# Interface edits in a nanobody against a Caenorhabditis PAZ domain-containing protein

The nanobody covers a mixed surface on its target, a PAZ domain-containing protein from Caenorhabditis: a charged loop leading into a partly hydrophobic strand, helices bearing polar and aromatic side chains, and a segment near the C-terminus of the sequence shown. All structures and binding changes are computed, and none is confirmed by measurement.

Target sequence: MSRFRIPRSPFWLSPCKDDEIDFFLKDAITHNGHHLENLSPSITEKYTSFLNQPKILHVWDTITYETVPLPIIIHDYIATYTRMLHNRRSVAEVYLEDYGYALTFPFSPVIADVLGRYHPIEVCAVRIQNPSVNSDID

Starting nanobody: QVQLQESGGGLVQAGGSLRLSCTTSGFTFGNLVISWFRQAPGEEREFVGRIIGINGNTRYADSVKGRFTISRDNAKNTFYLQMNSLKTEDTAVYYCAADDIFTNDDYWGQGTQVTVSS

Folding the sequences together gives this model.
Amino acid sequence: MSRFRIPRSPFWLSPCKDDEIDFFLKDAITHNGHHLENLSPSITEKYTSFLNQPKILHVWDTITYETVPLPIIIHDYIATYTRMLHNRRSVAEVYLEDYGYALTFPFSPVIADVLGRYHPIEVCAVRIQNPSVNSDID
Amino acid sequence: QVQLQESGGGLVQAGGSLRLSCTTSGFTFGNLVISWFRQAPGEEREFVGRIIGINGNTRYADSVKGRFTISRDNAKNTFYLQMNSLKTEDTAVYYCAADDIFTNDDYWGQGTQVTVSS
């Protein structure tokens, strides 16, 4: 049996319902033939647009377990070079030093949230509403 | 261009097993969420289970949990519903439905009849 790579939910998030699905954003990106460290502006705009659709119920950081509140922007800022707003360390340094997590894709973009936090794209998980099960016409 | 086709339905005795197939064409396989539904005459369509193309994660309705298994074969662009320990109340037309996670489009197959006799 294949092992599933399912994001862990934070303790404050209810269990995934039958009409909901959870996945790592990086897995959706790679299934579409894109490489996290070589995303063009048009591709980042595609995923930014996706992350702000009404069917997106939650986005969260699987390392810090923080909610990433909508609206979301995938920046062209790179985790290795982008400094956190509240300290002088890069995003990559903070994840390694404070959480013990070495980024697999240190030259990939970050997601900015409205609280001024940066999240490496590789650590973000998404919960969406499954349209088939709950497809009321908007 | 985009199509779903269910197959594998038929008559089976209670306690028996049956495997349904949902063959997809015209999709990017990893973007799909495949759901199985069933509908008995005079009843509303009932969710059976679903599988996520990206990571293979599954969920099942309580009524089939432990008896039914959804799986996928990427090489054949096919999703399966393995139904074990069948009961007469499992008798229904079974449908597969596909959603693309990036669009809001959904697609439905024509359905395949499963009849469980006592």

Numbering is sequential along each chain and follows no antibody scheme. Every edit is in the binder, and each mutant is compared with the parent sequence, the best design up to that point.

## R59H + F102I

In CDR2, R59 forms a salt bridge with target D18, lies against K17 and hydrogen-bonds to the C16 backbone. In CDR3, F102 rests on target Y47 and F50. In silico, the pair should not appreciably alter affinity. The pose shifts and H59 only grazes D18, while I102 keeps both aromatic partners. New contacts between binder N31 and target A28 may offset the lost salt bridge.

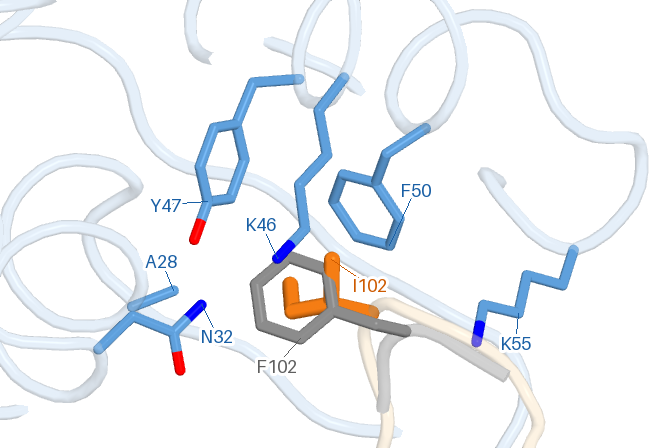
F102I near target Y47 and F50, with the old side chain gray, the new one orange and target residues blue. In every panel, a dashed line is a polar contact in that particular model; some don't hold up in repeat predictions, and the text doesn't count them.

## G30T + R50W

G30 in CDR1 brushes target H31, while R50 in CDR2 hydrogen-bonds to the target E20 backbone and contacts I21. Predicted binding is diminished, and no reliable pose emerges. Tryptophan may be unable to reproduce arginine's backbone bond, although G30T could also contribute.

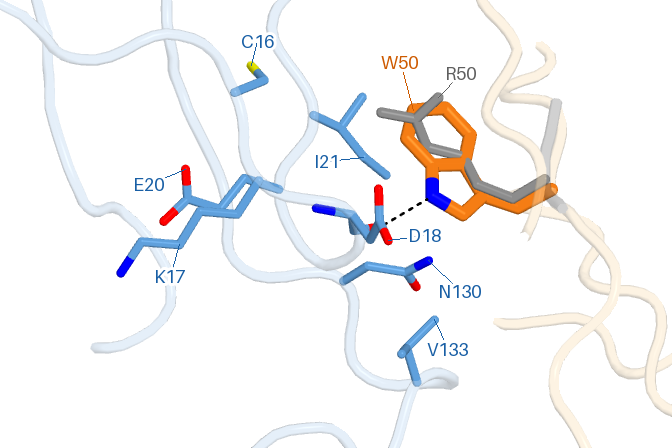
R50W near target D18, E20 and I21.

## S35K + F102W

S35 in CDR1 lightly touches target N130, S132 and V133, and F102 meets target Y47 and F50. The modelled mutant seems to bind about as strongly as the parent sequence. K35 hydrogen-bonds to N130 and contacts V133, which binder F37 releases, so gains and losses may cancel. W102 retains the aromatic pair.

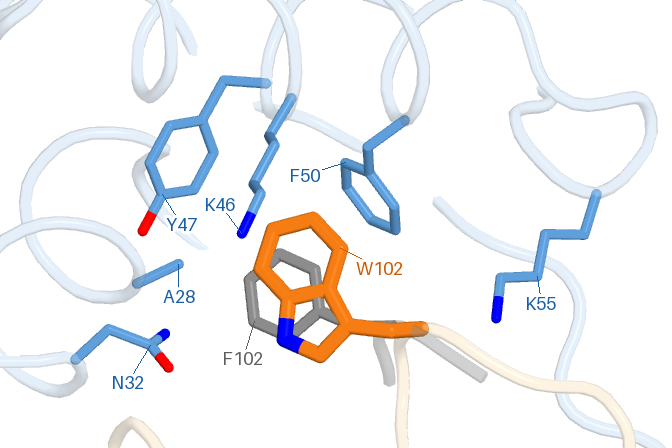
F102W beside target Y47 and F50.

## I54M + G56D

In CDR2, I54 sits against target F23, D27, A28 and H31, and G56 skims target F4. The predicted effect on binding is favorable, and this mutant becomes the parent sequence. M54 keeps those partners but loses a backbone hydrogen bond to H31, while D56 makes no lasting contact. Flexible methionine may let the loop settle, as binder N55 and N57 gain packing on target I6 and I21, respectively, but neither edit is tested alone.

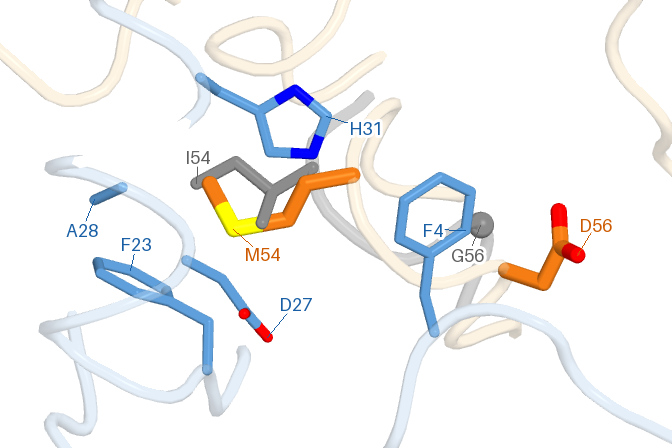
I54M and G56D with target F4, F23, D27, A28 and H31.

## F102L + N104L

In CDR3, F102 lies on target Y47 and F50, and N104 just reaches target K55. In silico, these edits should lower affinity sharply. No dependable pose is found. Leucine keeps position 102 hydrophobic, so removing a polar group beside the target lysine may be the costlier change.

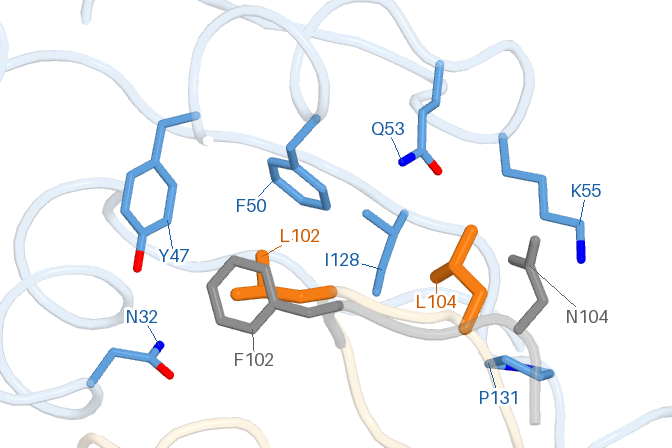
F102L and N104L near target Y47, F50 and K55.

## I52F + R59W + F102W

I52 in CDR2 contacts target I21 and F23, R59 holds the target C16–D18 loop, and F102 meets the aromatic pair. Computed binding is greatly diminished. In a shifted pose, F52 keeps its partners and W102 adds target K46, but W59 abandons the loop for I21. Binder R50 also loses its bond to target E20. The added bulk plausibly displaces these polar contacts.

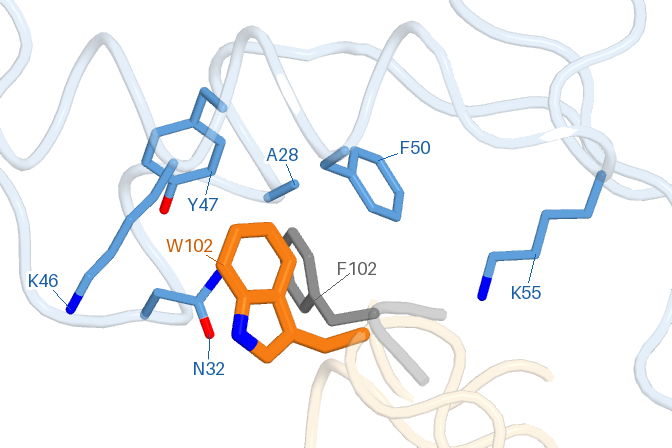
F102W near target K46, Y47 and F50.

## M54I + N57S + D99T

M54 occupies the patch around target F23. N57 in CDR2 touches target I6 and I21 and bonds to the D22 backbone, while D99 in CDR3 hydrogen-bonds to target N130 and S132. The modelled mutant appears to bind less strongly than the parent sequence. I54 keeps most of its packing, but S57 touches only I6 and T99 only target P131. These small side chains probably surrender hydrogen bonds with little packing in return.

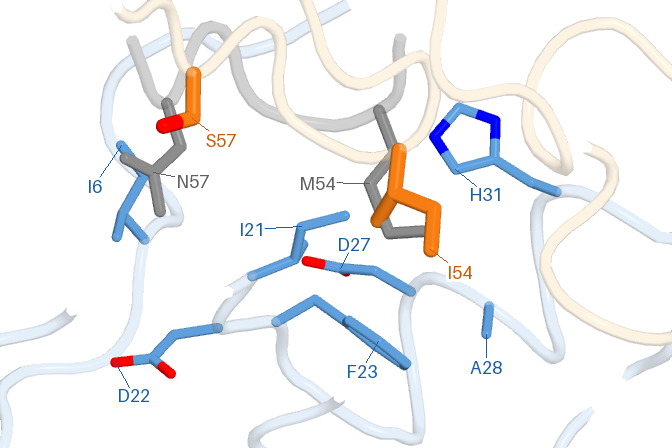
M54I and N57S with target I6, I21, D22, F23 and H31.

## T28Q + F102S

T28 in CDR1 grazes target H31 and N32, and F102 covers target Y47 and F50. The prediction for binding is strongly unfavorable, with no well-defined pose. Serine is probably too small and polar for the aromatic patch, though its effect is not separated from that of T28Q.

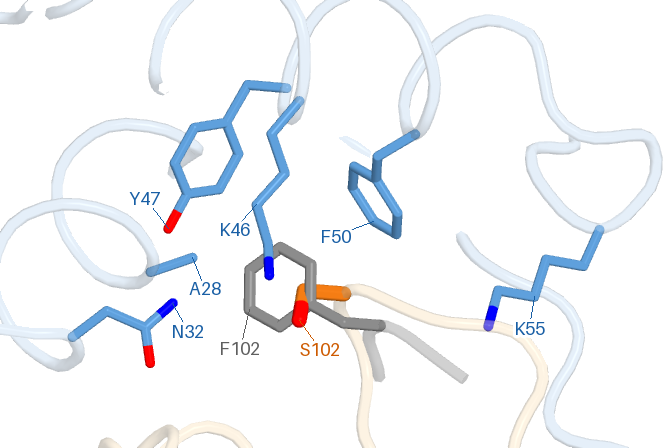
F102S beside target Y47 and F50.

## N57D + D99F

N57 contacts target I6, I21 and D22, and D99 bonds to target N130 and S132. In silico, the edits should leave affinity about unchanged. D57 retains only I6, F99 lies on target P131, and binder N104 gains a hydrogen bond to target K55. Packing between the phenyl and proline rings may help repay the lost polar contacts.

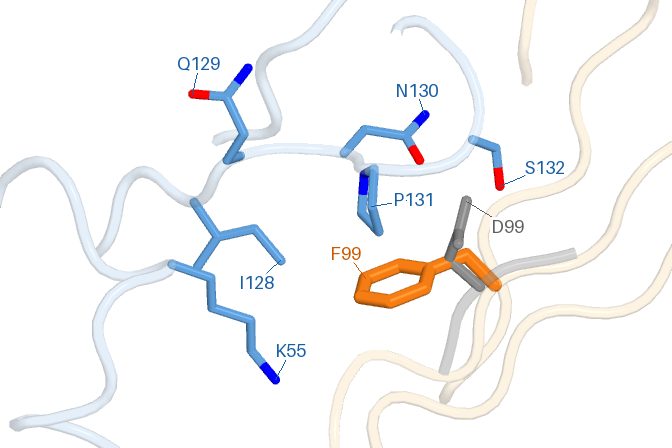
D99F near target N130, P131 and S132.

## N31Y + R59I + D99S

N31 in CDR1 hydrogen-bonds to target N32, R59 pairs with target D18, and D99 bonds to target N130 and S132. Predicted binding is severely diminished, and the nanobody cannot be placed reliably. Disturbing polar contacts in all three CDRs at once is a likely cause.

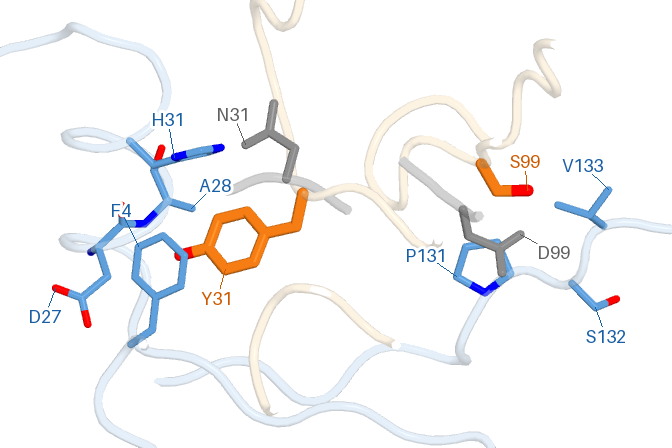
N31Y and D99S with target A28, H31, P131 and S132.

## I51V + R59S + D99I

I51 in CDR2 scarcely meets target I21, whereas R59 grips the target's charged loop and D99 engages target N130 and S132. The modelled mutant seems to bind far less strongly than the parent sequence. Its pose is unresolved, but serine cannot form the salt bridge and isoleucine cannot replace the aspartate's hydrogen bonds, so the losses may compound.

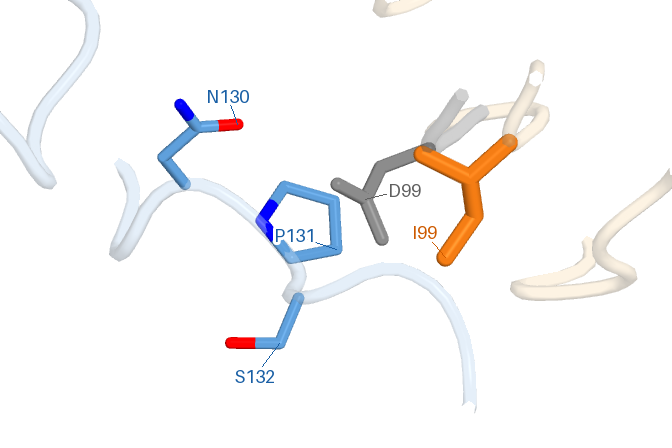
D99I beside target N130, P131 and S132.

## N57D + D99F + D106Q

N57 contacts target I6, I21 and D22, D99 bonds to target N130 and S132, and D106 in CDR3 leans on S132. The computed effect on binding is favorable, and all three edits enter the parent sequence. D57 touches I6, F99 packs against target I21, N130 and P131, and Q106 also meets P131. Because N57D + D99F alone is neutral, D106Q makes the difference in this background, perhaps because an uncharged neighbor helps F99 seat more fully.

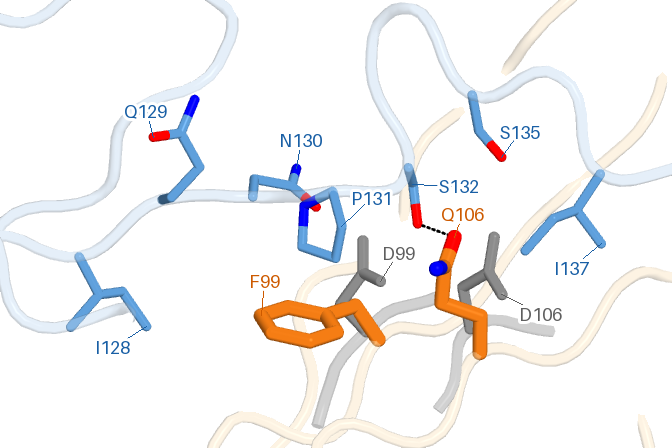
D99F and D106Q near target N130, P131 and S132.

## F99Y + Q106W

F99 contacts target I21, N130 and P131, and Q106 shares P131. In silico, this pair should lower affinity greatly. Y99 keeps P131 and hydrogen-bonds to target K55 but leaves I21 and N130, while W106 covers target P131 and S132. Binder F47 and R59 lose some packing on the charged loop, suggesting that the larger side chains disturb the fit across the interface.

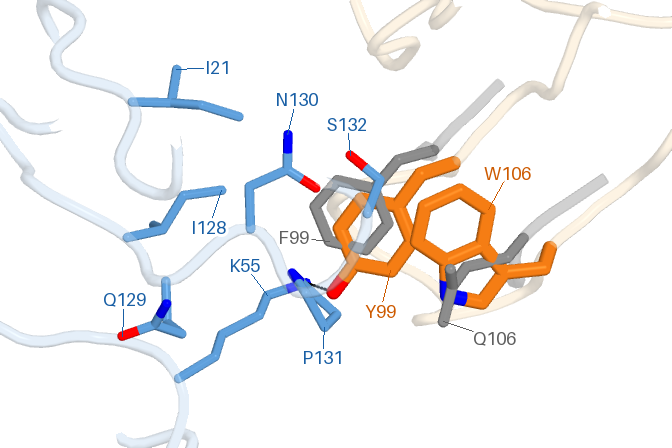
F99Y and Q106W with target I21, K55, P131 and S132.

## D56G + F102L

D56 has no stable target partner, and F102 now touches target A28, Y47 and F50. Predicted binding is enhanced, and both edits are carried forward. The restored G56 likewise makes no steady contact, and L102 keeps Y47 and F50. The contacts do not explain the gain, which could reflect a better fit of leucine, a more flexible CDR2 or the removal of a charge.

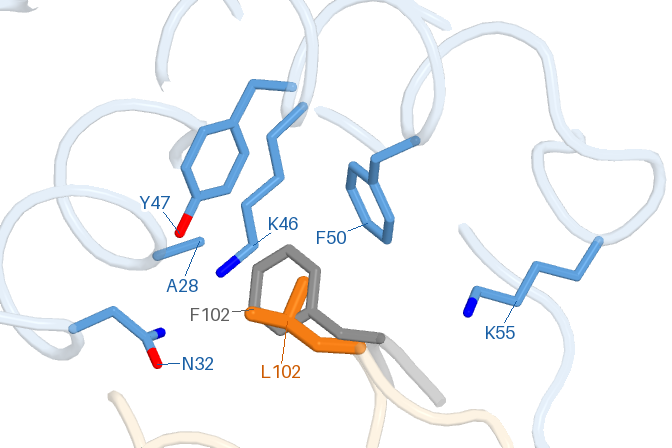
F102L near target A28, Y47 and F50.

## V33Q + A97L + L102Y

V33 in CDR1 rests on target I21, A97 in CDR3 brushes target S132, and L102 meets the aromatic pair. The modelled mutant appears to bind much less strongly than the parent sequence and has no trustworthy pose. All three side chains grow, so crowding is plausible, as is a mismatch between polar glutamine and I21.

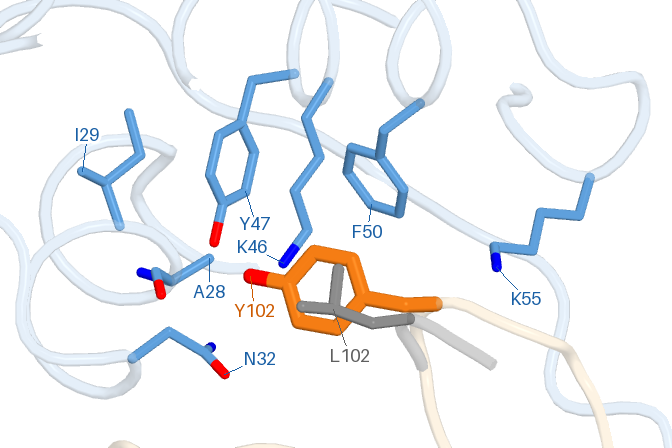
L102Y, laid onto the parent pose, near target Y47 and F50.

## S35R + M54N

S35 now hydrogen-bonds to target N130, and M54 spans target F23, D27, A28 and H31. The expected effect on binding is strongly unfavorable, and no clear pose results. Asparagine probably covers the patch poorly. Arginine may add strain, although lysine is tolerated at position 35 in an earlier mutant.

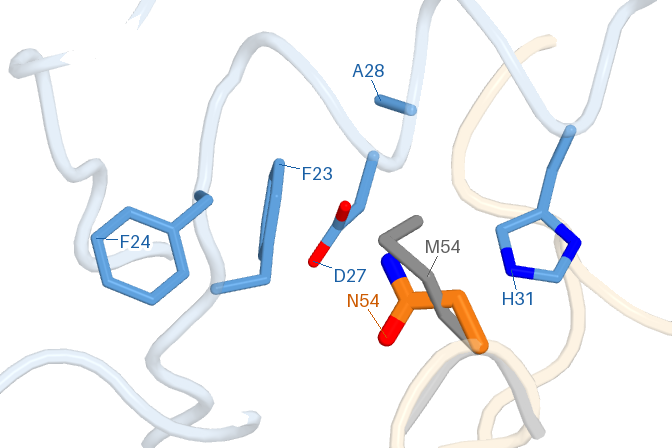
M54N, laid onto the parent pose, near target F23, D27, A28 and H31.

## M54W + L102D

M54 lies between target F23 and the neighboring helix, and L102 contacts target Y47 and F50. In silico, these edits should reduce affinity steeply. The pose is uncertain, but tryptophan may overfill the first site, while aspartate would bring a charge against the aromatic rings of the second.

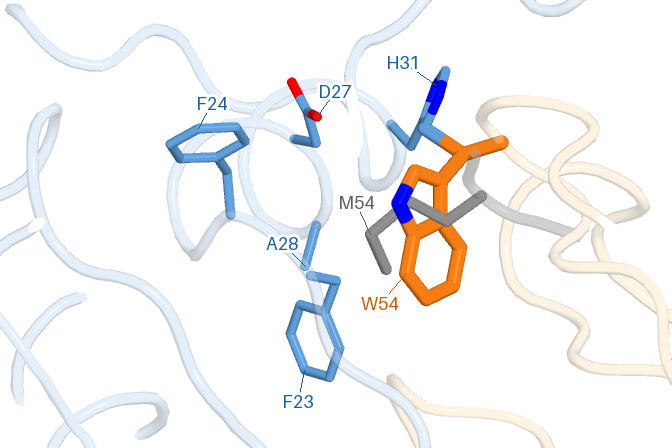
M54W beside target F23, D27, A28 and H31.

## I52V + D57E + L102F

I52 touches target I21, D57 touches target I6, and L102 sits on target Y47 and F50. Computed binding is diminished. Each new residue keeps those partners and F102 adds target K46, but binder N55 loses its hydrogen bond to the target D22 backbone. That loss may contribute, as may the return to phenylalanine.

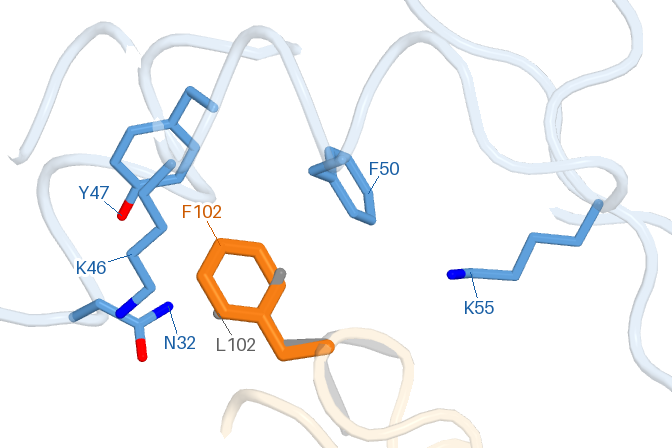
L102F near target K46, Y47 and F50.

## Final design and target preferences

The best design carries I54M + N57D + D99F + F102L + D106Q and is predicted to bind far better than the starting nanobody, with a confidently modelled interface.

Final sequence: QVQLQESGGGLVQAGGSLRLSCTTSGFTFGNLVISWFRQAPGEEREFVGRIIGMNGDTRYADSVKGRFTISRDNAKNTFYLQMNSLKTEDTAVYYCAAFDILTNDQYWGQGTQVTVSS

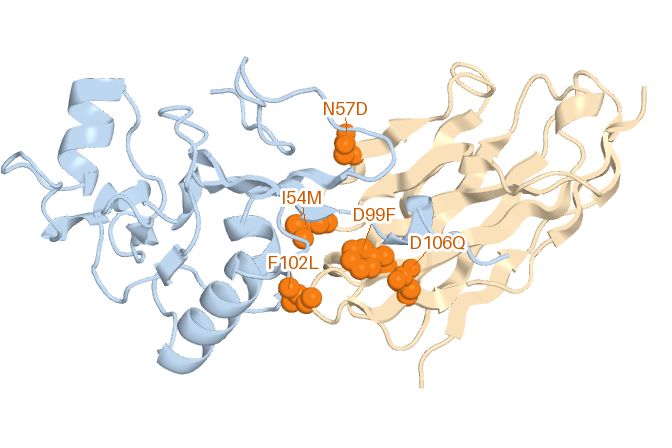
The final complex, with the target pale blue, the binder pale orange and side chains that differ from the start as orange spheres.

The predictions favor hydrophobic side chains of matched size at three binder positions: methionine at 54 against target F23 and the adjacent helix, leucine at 102 on target Y47 and F50, and phenylalanine at 99, supported by glutamine at 106, on target P131. Position 102 also appears to tolerate isoleucine or tryptophan. Binder V33, I52 and I101 supply further aliphatic packing on the target strands.

Around these, the favored design keeps polar contacts: binder R59 with target D18, binder R50 and N55 with the target backbone at E20 and D22, and binder N31, S35 and N104 with target N32, N130 and K55, respectively.

The predictions disfavor mutants that put small polar or charged residues on the hydrophobic patches, place tryptophan at 50 or 54, enlarge 99 and 106 together, or replace R59 and D99 together. Because every mutant combines edits, most of these single-position preferences remain inferences.